Biochemist: How does a binder grip a site where exposed leucines and a proline lie among lysines and arginines? It has to cover greasy surface while accommodating positive charge. Our target is a bacterial acetyltransferase (GNAT) domain-containing protein.

Target sequence: MPTLHFEQIQALKLPLIKRFYKQHYPAAKPKSDELIIAAYQQEQIKAVVRFRTIAGSRLLTGMAVASTNRGQGIGYQLLIYCKEHIMKHMDYCFAYPHLTSFYGKGNFRILSLEQLPAELQLLLQRYQANGKDLIPMQYIEGLY

Starting minibinder: NDDDDDYGMTKADERALNLADLTLAQRKFANDIESGTLTDAKLALHAEIIRVAILMVLGLKAQ

Structure prediction before any mutation:
């Protein structure tokens, strides 16, 4: 497998991220104030994930792998890169049930709704009202 | 409305954000020209970013 290269995307490259999402995950709407990490292989963007600041917290969102490269562990490697270099306390994600074990490899653990910060509760409830069966999770730092 | 549902963002709002992206791309390109740091690789990158930014403003698919 060719080597992955990871990059924190600067605002200049946001149009390239928008193009990636239009091709591979059209519902995603990246913004310039989000922390965006991309995985490259052979000088092409193969996966993207974003951390969106919401009040005093960050929501990991928009994890997407190029459709032609799925099943090669690229998403896992991007998650591990973020665990090692990006994630911190007050990082959350909303995961479909079949993906909770995937995010668990990034040290995310399942929360109850009442454990979420208020702004994230409202957002999750809005997604669930729209029929998305999402489970809230929180990044737990590897400490004693 | 899958994982990045931004309620309240109109098409006009999206266009304004895309115009801001294009403006930034034009400014960064001009800065590299004026500072004398423009390699052939950077020129190609600026051209691609500006092209994609324009297509996003126009609502056209980038290829």
């Amino acid at each position: 497998m060719p080597t992955l290269h990871f990059e924190q995307i600067q605002a200049l490259k946001l149009p390239l991220i928008k193009r990636f999402y239009k091709q591979h995950y059209p519902a995603a709407k990246p913004k310039s104030d989000e922390l965006i990490i991309a995985a490259y292989q052979q000088e092409q963007i193969k996966a993207v994930v974003r951390f969106r600041t919401i009040a005093g917290s960050r929501l990991l969102t928009g994890m997407a792998v190029a459709s032609t490269n799925r099943g090669q562990g690229i998403g896992y490697q991007l998650l591990i890169y973020c665990k090692e270099h990006i994630m911190k306390h007050m990082d959350y994600c909303f995961a479909y049930p079949h993906l909770t074990s995937f995010y668990g490899k990034g040290n995310f653990r399942i929360l109850s709704l009442e454990q979420l910060p208020a702004e994230l509760q409202l957002l999750l409830q809005r997604y669930q009202a729209n029929g998305k069966d999402l489970i809230p999770m929180q990044y737990i730092e590897g400490l004693y | 409305n899958d994982d990045d549902d931004d309620y309240g963002m109109t098409k006009a709002d999206e266009r304004a954000l895309n115009l801001a992206d294009l403006t930034l791309a034009q400014r960064k390109f001009a800065n590299d020209i004026e500072s004398g740091t423009l390699t052939d690789a950077k020129l190609a990158l600026h051209a691609e970013i500006i092209r994609v930014a324009i297509l996003m403003v126009l609502g056209l698919k980038a290829q």

Structural biologist: Each trial mutates the reference, meaning the best design so far. All structures and binding changes here are computed predictions, not measurements.

Biochemist: What does Asn1→Asp + Met56→Trp do to the binder?

Structural biologist: Asn1 has no steady partner, while Met56, in helix 2, lies against target Lys18, Arg19 and Lys22. Predicted binding is greatly reduced, and the variant cannot be placed reliably. Tryptophan may be too bulky there, though neither mutation is isolated.

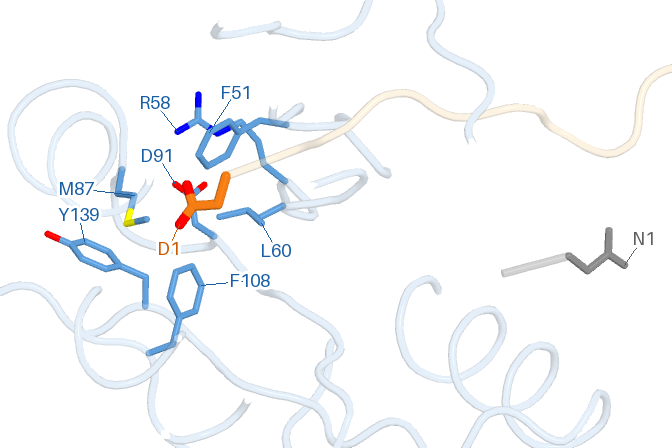
Asn1→Asp on the reference pose near target Phe51, Arg58 and Asp91, with the old side chain gray, the new one orange and target residues blue. Dashes in these pictures mark polar contacts in a single prediction; a bond that most other predictions lack is treated as absent in the text.

Biochemist: And Asp5→Val + Val52→Ile?

Structural biologist: Loop residue Asp5 grazes target Tyr127 and Lys132; Val52, in helix 2, nestles against target Pro15, Leu16 and Arg19. The pair scores far below the reference, with no dependable binding mode. Perhaps position 52 lacks room for another carbon.

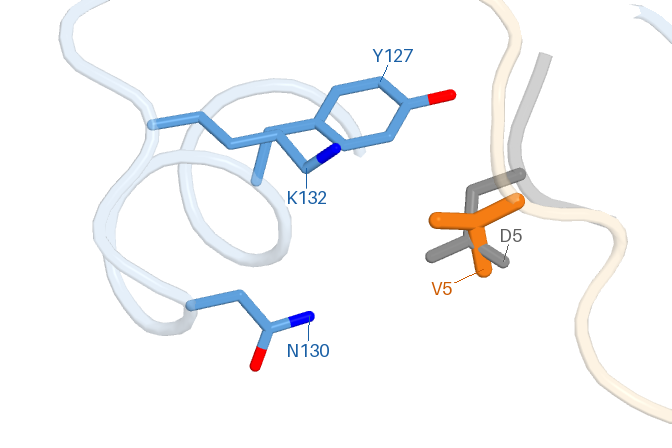
Asp5→Val beside target Tyr127, Asn130 and Lys132.

Biochemist: What about Asp4→Leu + Gln63→Asn?

Structural biologist: Asp4, in the opening loop, forms salt bridges with target Arg50 and Arg52 but sits near the target's acidic Glu34. Terminal Gln63 brushes target Arg19. This comes out ahead in the prediction and becomes the reference. Leu4 rests on target Tyr127, Asn63 still brushes Arg19, and binder Tyr7 leaves target Arg126. Nonpolar contact and relief from repulsion may offset the lost bridges.

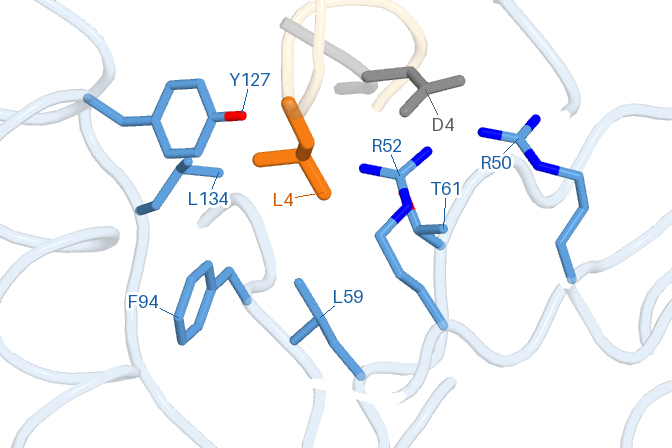
Asp4→Leu among target Arg50, Arg52 and Tyr127.

Biochemist: How does Asp21→Trp + Val52→Met fare?

Structural biologist: Asp21, in helix 1, pairs with target Lys18, and Val52 covers target Pro15, Leu16 and Arg19. The mutations are predicted to diminish binding sharply. Placement becomes uncertain, plausibly through losing a salt bridge, crowding position 52, or both.

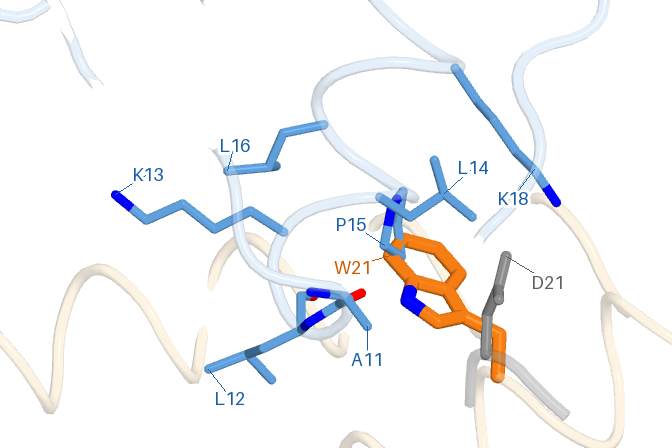
Asp21→Trp on the reference pose near target Leu14, Pro15 and Lys18.

Biochemist: And Leu17→Gln + Ile49→Val?

Structural biologist: Leu17, in helix 1, skims target Lys18; Ile49, in helix 2, contacts target Leu12 and Leu16. Predicted binding is reduced. Gln17 touches the target only lightly, Val49 meets both leucines and Pro15, and binder Asp2 gains hydrogen bonds. Those contacts don't explain the decline, although valine may fill the space less well.

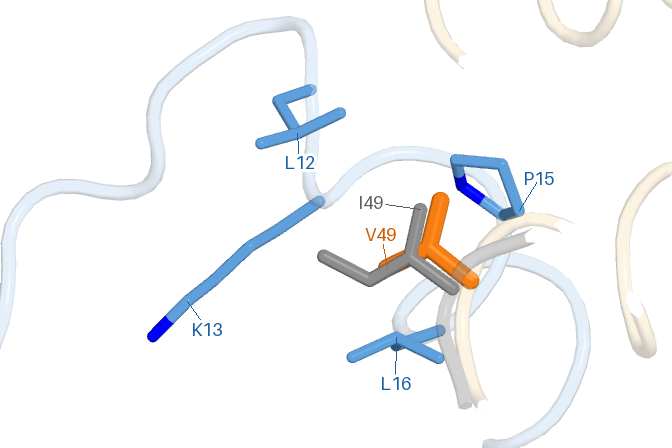
Ile49→Val with target Leu12, Lys13, Pro15 and Leu16.

Biochemist: What happens with Leu24→Tyr + Ala62→Val?

Structural biologist: Leu24, in helix 1, touches target Ala11, and Ala62, in the tail, touches target Arg19. The pair is predicted to boost binding and is carried forward. Tyr24 spans target Ala11 and Leu12, Val62 stays against Arg19, and binder Asn63 gains a backbone hydrogen bond to that arginine. Broader nonpolar coverage or a better seated tail could be responsible.

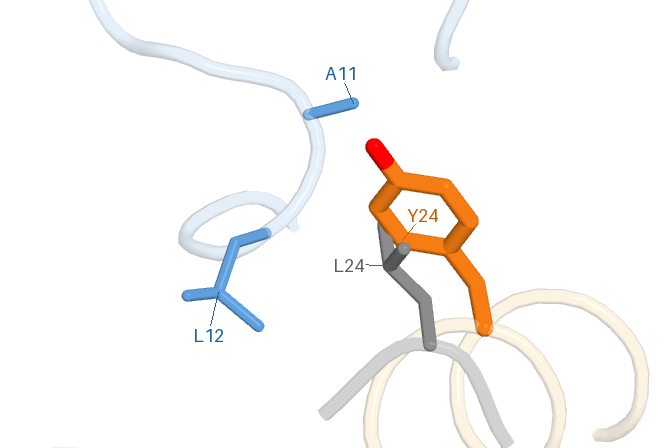
Leu24→Tyr beside target Ala11 and Leu12.

Biochemist: And Tyr7→Trp + Val62→Trp?

Structural biologist: Loop residue Tyr7 currently has no stable partner; Val62 leans on target Arg19. This scores below the reference. Neither tryptophan settles against the target, and binder Asn63 loses its hydrogen bond, suggesting that a large ring unseats the tail.

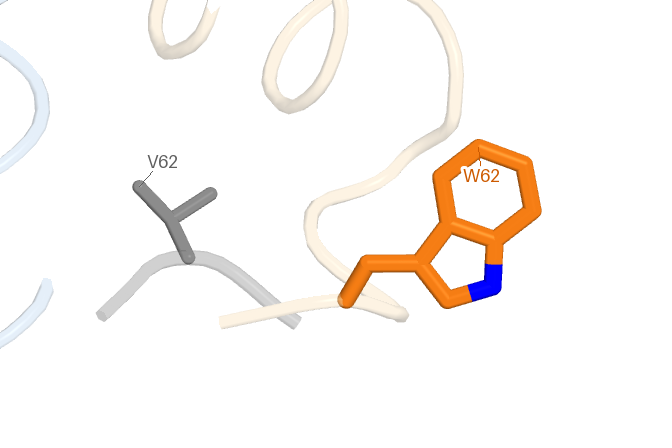
Val62→Trp, with no target residue near enough to draw.

Biochemist: What about Tyr7→Gln + Val62→Asp?

Structural biologist: Again Tyr7 starts free and Val62 against target Arg19. The variant comes out behind in the prediction. Gln7 grazes target Lys132, and Asp62 forms a salt bridge with Arg19, but binder Asn63 again loses its hydrogen bond. The tail's fit may matter more than an added charge pair.

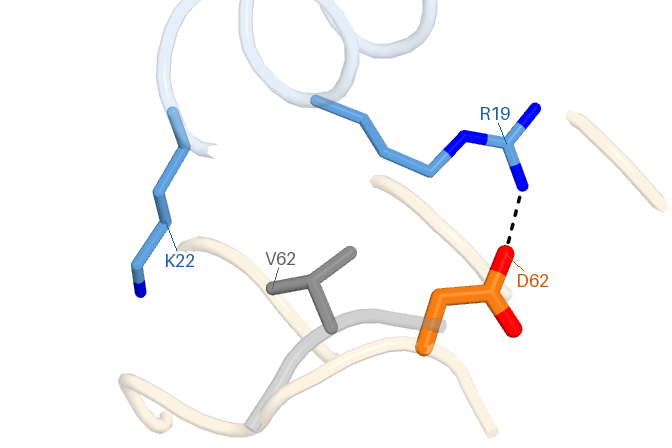
Val62→Asp near target Arg19 and Lys22.

Biochemist: How about Asp2→Ser + Leu45→Arg?

Structural biologist: Asp2 makes a backbone hydrogen bond with target Tyr25, and Leu45, in helix 2, lies along target Lys13. Predicted binding is severely reduced, and no trustworthy arrangement emerges. Arginine beside that lysine may be repelled.

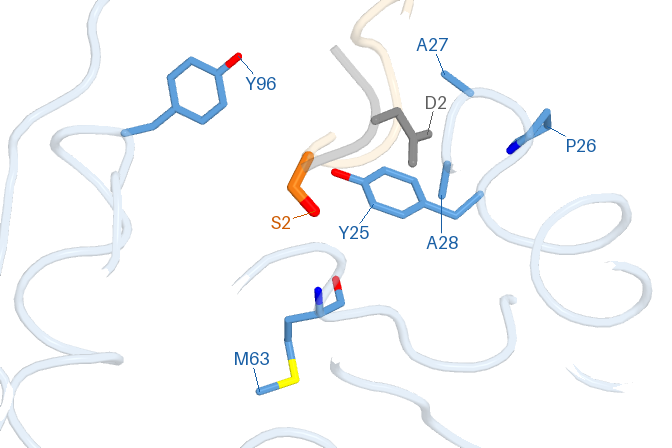
Asp2→Ser on the reference pose near target Tyr25, Pro26 and Ala27.

Biochemist: And Lys28→Phe + Glu48→Trp?

Structural biologist: Lys28, in helix 1, rests against target Leu12; Glu48, in helix 2, forms a salt bridge with target Arg19. This scores far below the reference. The new contacts are unresolved, but losing that charge pair is a plausible cause.

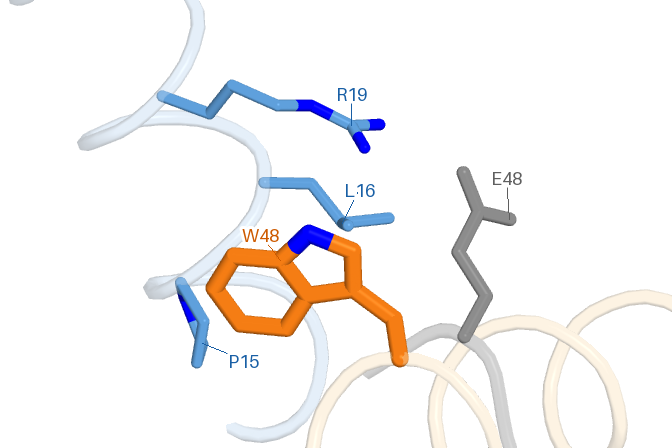
Glu48→Trp on the reference pose beside target Pro15, Leu16 and Arg19.

Biochemist: What does Asn18→Glu + Asn63→Gly do?

Structural biologist: Binder Asn18, in helix 1, hydrogen-bonds to target Lys18, and Asn63 has its backbone bond to target Arg19. The pair comes out far behind in the prediction. Gly63 keeps its bond, whereas Glu18 leaves Lys18 and merely brushes target Lys22. That suggests asparagine's geometry matters more here than negative charge, though glycine could also loosen the tail.

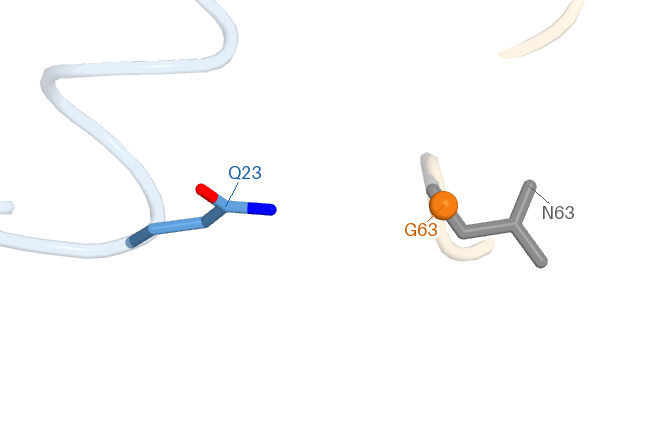
Asn63→Gly near target Gln23.

Biochemist: And Leu4→Arg + Asn18→Leu?

Structural biologist: Leu4 meets target Tyr127 through packing and a backbone hydrogen bond; Asn18 bonds to target Lys18. Predicted binding is greatly reduced, with no reliable docking. Leucine's side chain cannot hydrogen-bond, and arginine adds positive charge near a basic surface, so either could hurt.

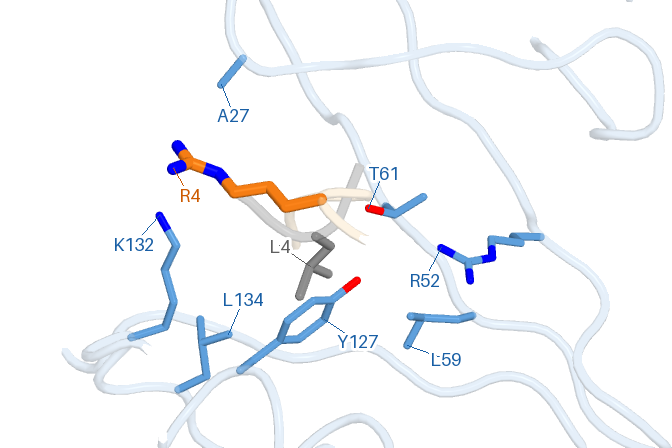
Leu4→Arg among target Arg52, Tyr127 and Lys132.

Biochemist: What about Leu4→Asp + Met56→Leu?

Structural biologist: Leu4 sits on target Tyr127, and Met56 on target Lys18, Arg19 and Lys22. Predicted binding is improved, making this the reference. The restored Asp4 makes only glancing contacts, while Leu56 exchanges Arg19 for target Pro15 and keeps both lysines. Compact leucine may suit that ring and the lysines' hydrocarbon stems, but its contribution is not isolated.

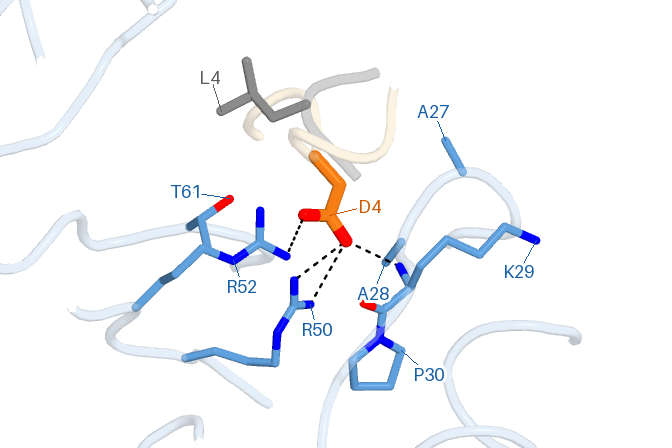
Leu4→Asp near target Lys29, Arg50 and Arg52.

Biochemist: How does Ala25→Gly + Glu48→Tyr fare?

Structural biologist: Ala25, in helix 1, just reaches target Leu12; Glu48 touches target Leu16 and pairs with Arg19. The mutations are predicted to diminish binding steeply, leaving the complex ill defined. Another aromatic replaces the salt-bridging acid, and glycine may also destabilize the helix.

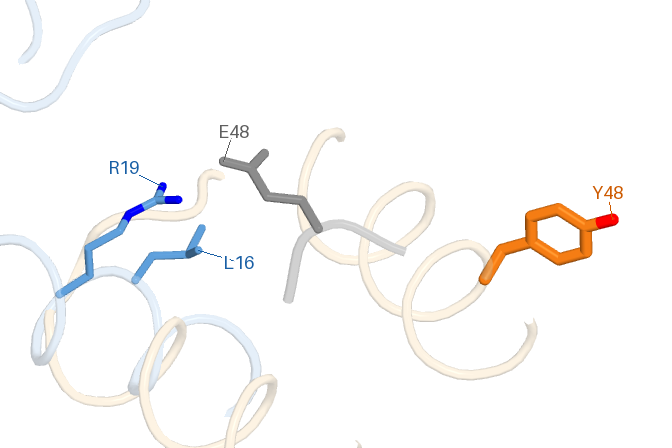
Glu48→Tyr on the reference pose beside target Leu16 and Arg19.

Biochemist: And Tyr7→Ser + Lys28→Gln?

Structural biologist: In this reference Tyr7 lies against target Arg126, and Lys28 against target Leu12. Predicted binding is essentially unchanged, so the reference stays. Ser7 loses contact, Gln28 retains it, and binder Asp3 gains a backbone hydrogen bond to target Tyr127. Neither the ring nor the charge seems essential.

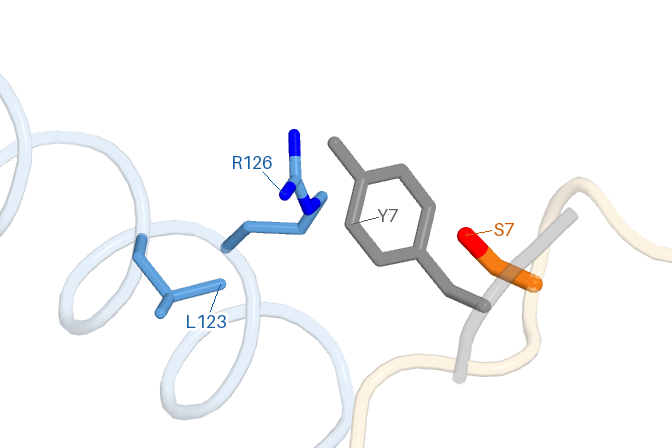
Tyr7→Ser near target Leu123 and Arg126.

Biochemist: What happens with Asn1→Tyr + Leu17→Gln?

Structural biologist: Asn1 now touches target Tyr25, and Leu17 skims target Lys18. The variant scores about level and is not kept. Gln17 still skims that lysine. Tyr1 contacts target Tyr96, Tyr127, Lys132 and Leu134 and makes backbone hydrogen bonds, while binder Asp2 pairs with target Arg50. These additions bring no evident benefit, perhaps because ordering a flexible end has a cost.

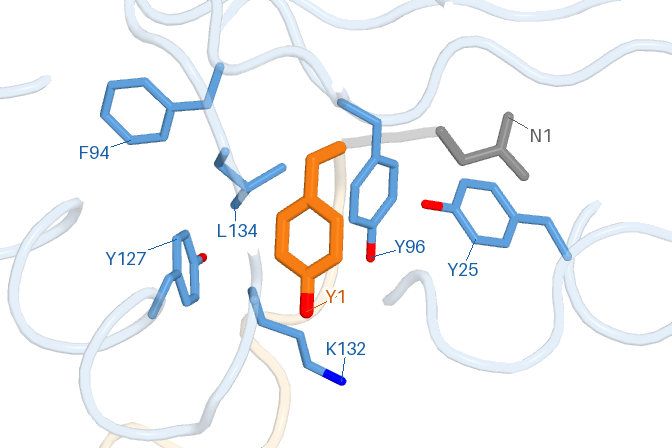
Asn1→Tyr among target Tyr25, Phe94, Tyr96 and Tyr127.

Biochemist: And Asn18→Glu + Leu45→Trp?

Structural biologist: Asn18 bonds to target Lys18, and Leu45 flanks target Lys13. This comes out far behind in the prediction, without a credible placement. Glu18 also appears in an earlier steep decline, so tryptophan's bulk need not be the cause.

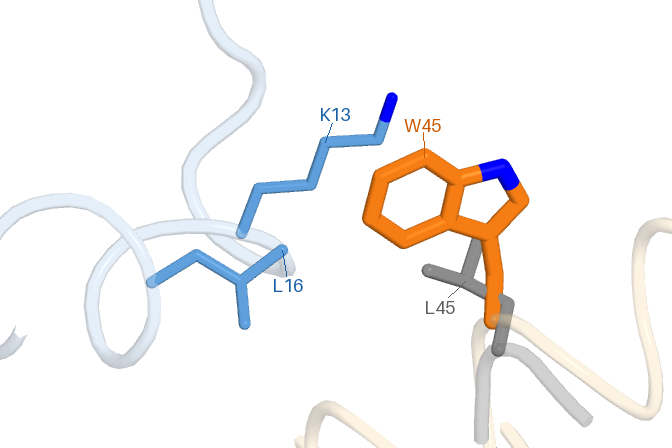
Leu45→Trp beside target Lys13 and Leu16.

Biochemist: What about Asp6→Gly + Tyr7→Ala?

Structural biologist: Asp6 grazes target Lys29 and Lys31, and Tyr7 rests on target Arg126. Predicted binding is about the same, and the reference stands. Gly6 has no lasting contact and Ala7 only brushes the arginine, suggesting that these loop side chains contribute little.

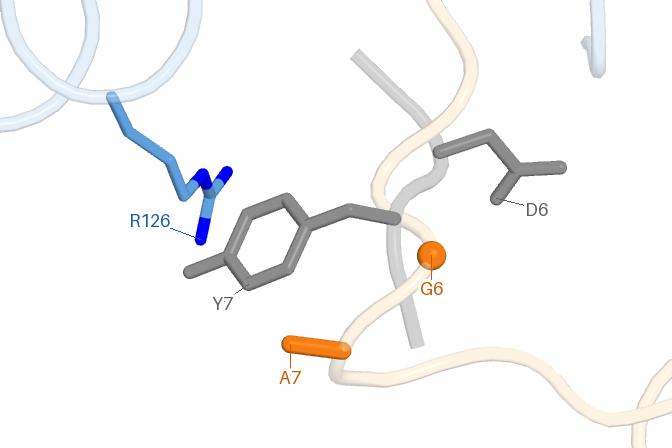
Asp6→Gly + Tyr7→Ala near target Arg126.

Biochemist: Which design is best overall?

Structural biologist: The one carrying Leu24→Tyr + Met56→Leu + Ala62→Val + Gln63→Asn, with Asp4 restored. It scores far above the start, and its interface is confidently predicted.

Final sequence: NDDDDDYGMTKADERALNLADLTYAQRKFANDIESGTLTDAKLALHAEIIRVAILLVLGLKVN

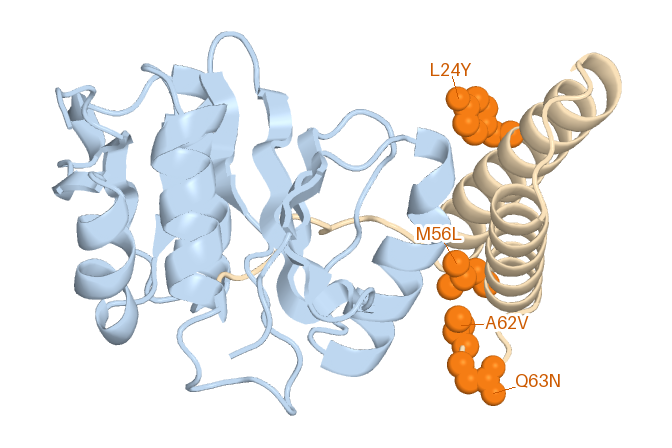
The whole final complex, with the target pale blue, the binder pale orange and side chains differing from the start as orange spheres.

Biochemist: So what does this target want from a binder?

Structural biologist: The predictions favor compact nonpolar side chains over target Leu12, Pro15 and Leu16, supplied by binder Ile49, Val52, Ala53 and Leu56 and flanked by Tyr24 and Leu45. Around them they favor well-placed polar partners: binder Asn18 and Asp21 for target Lys18, and binder Glu48 for target Arg19, which the tail also holds through Val62 and a backbone hydrogen bond. Binder positions 6 and 7 appear tolerant of smaller residues, and position 4 shows no clear preference between aspartate and leucine.

Because the mutations come in pairs, these individual preferences are inferences. The predictions argue against enlarging Val52, shrinking Ile49, placing tryptophan at 56 or 62, introducing arginine at 4 or 45, replacing Asn18, or trading the acids at 21 and 48 for aromatic rings.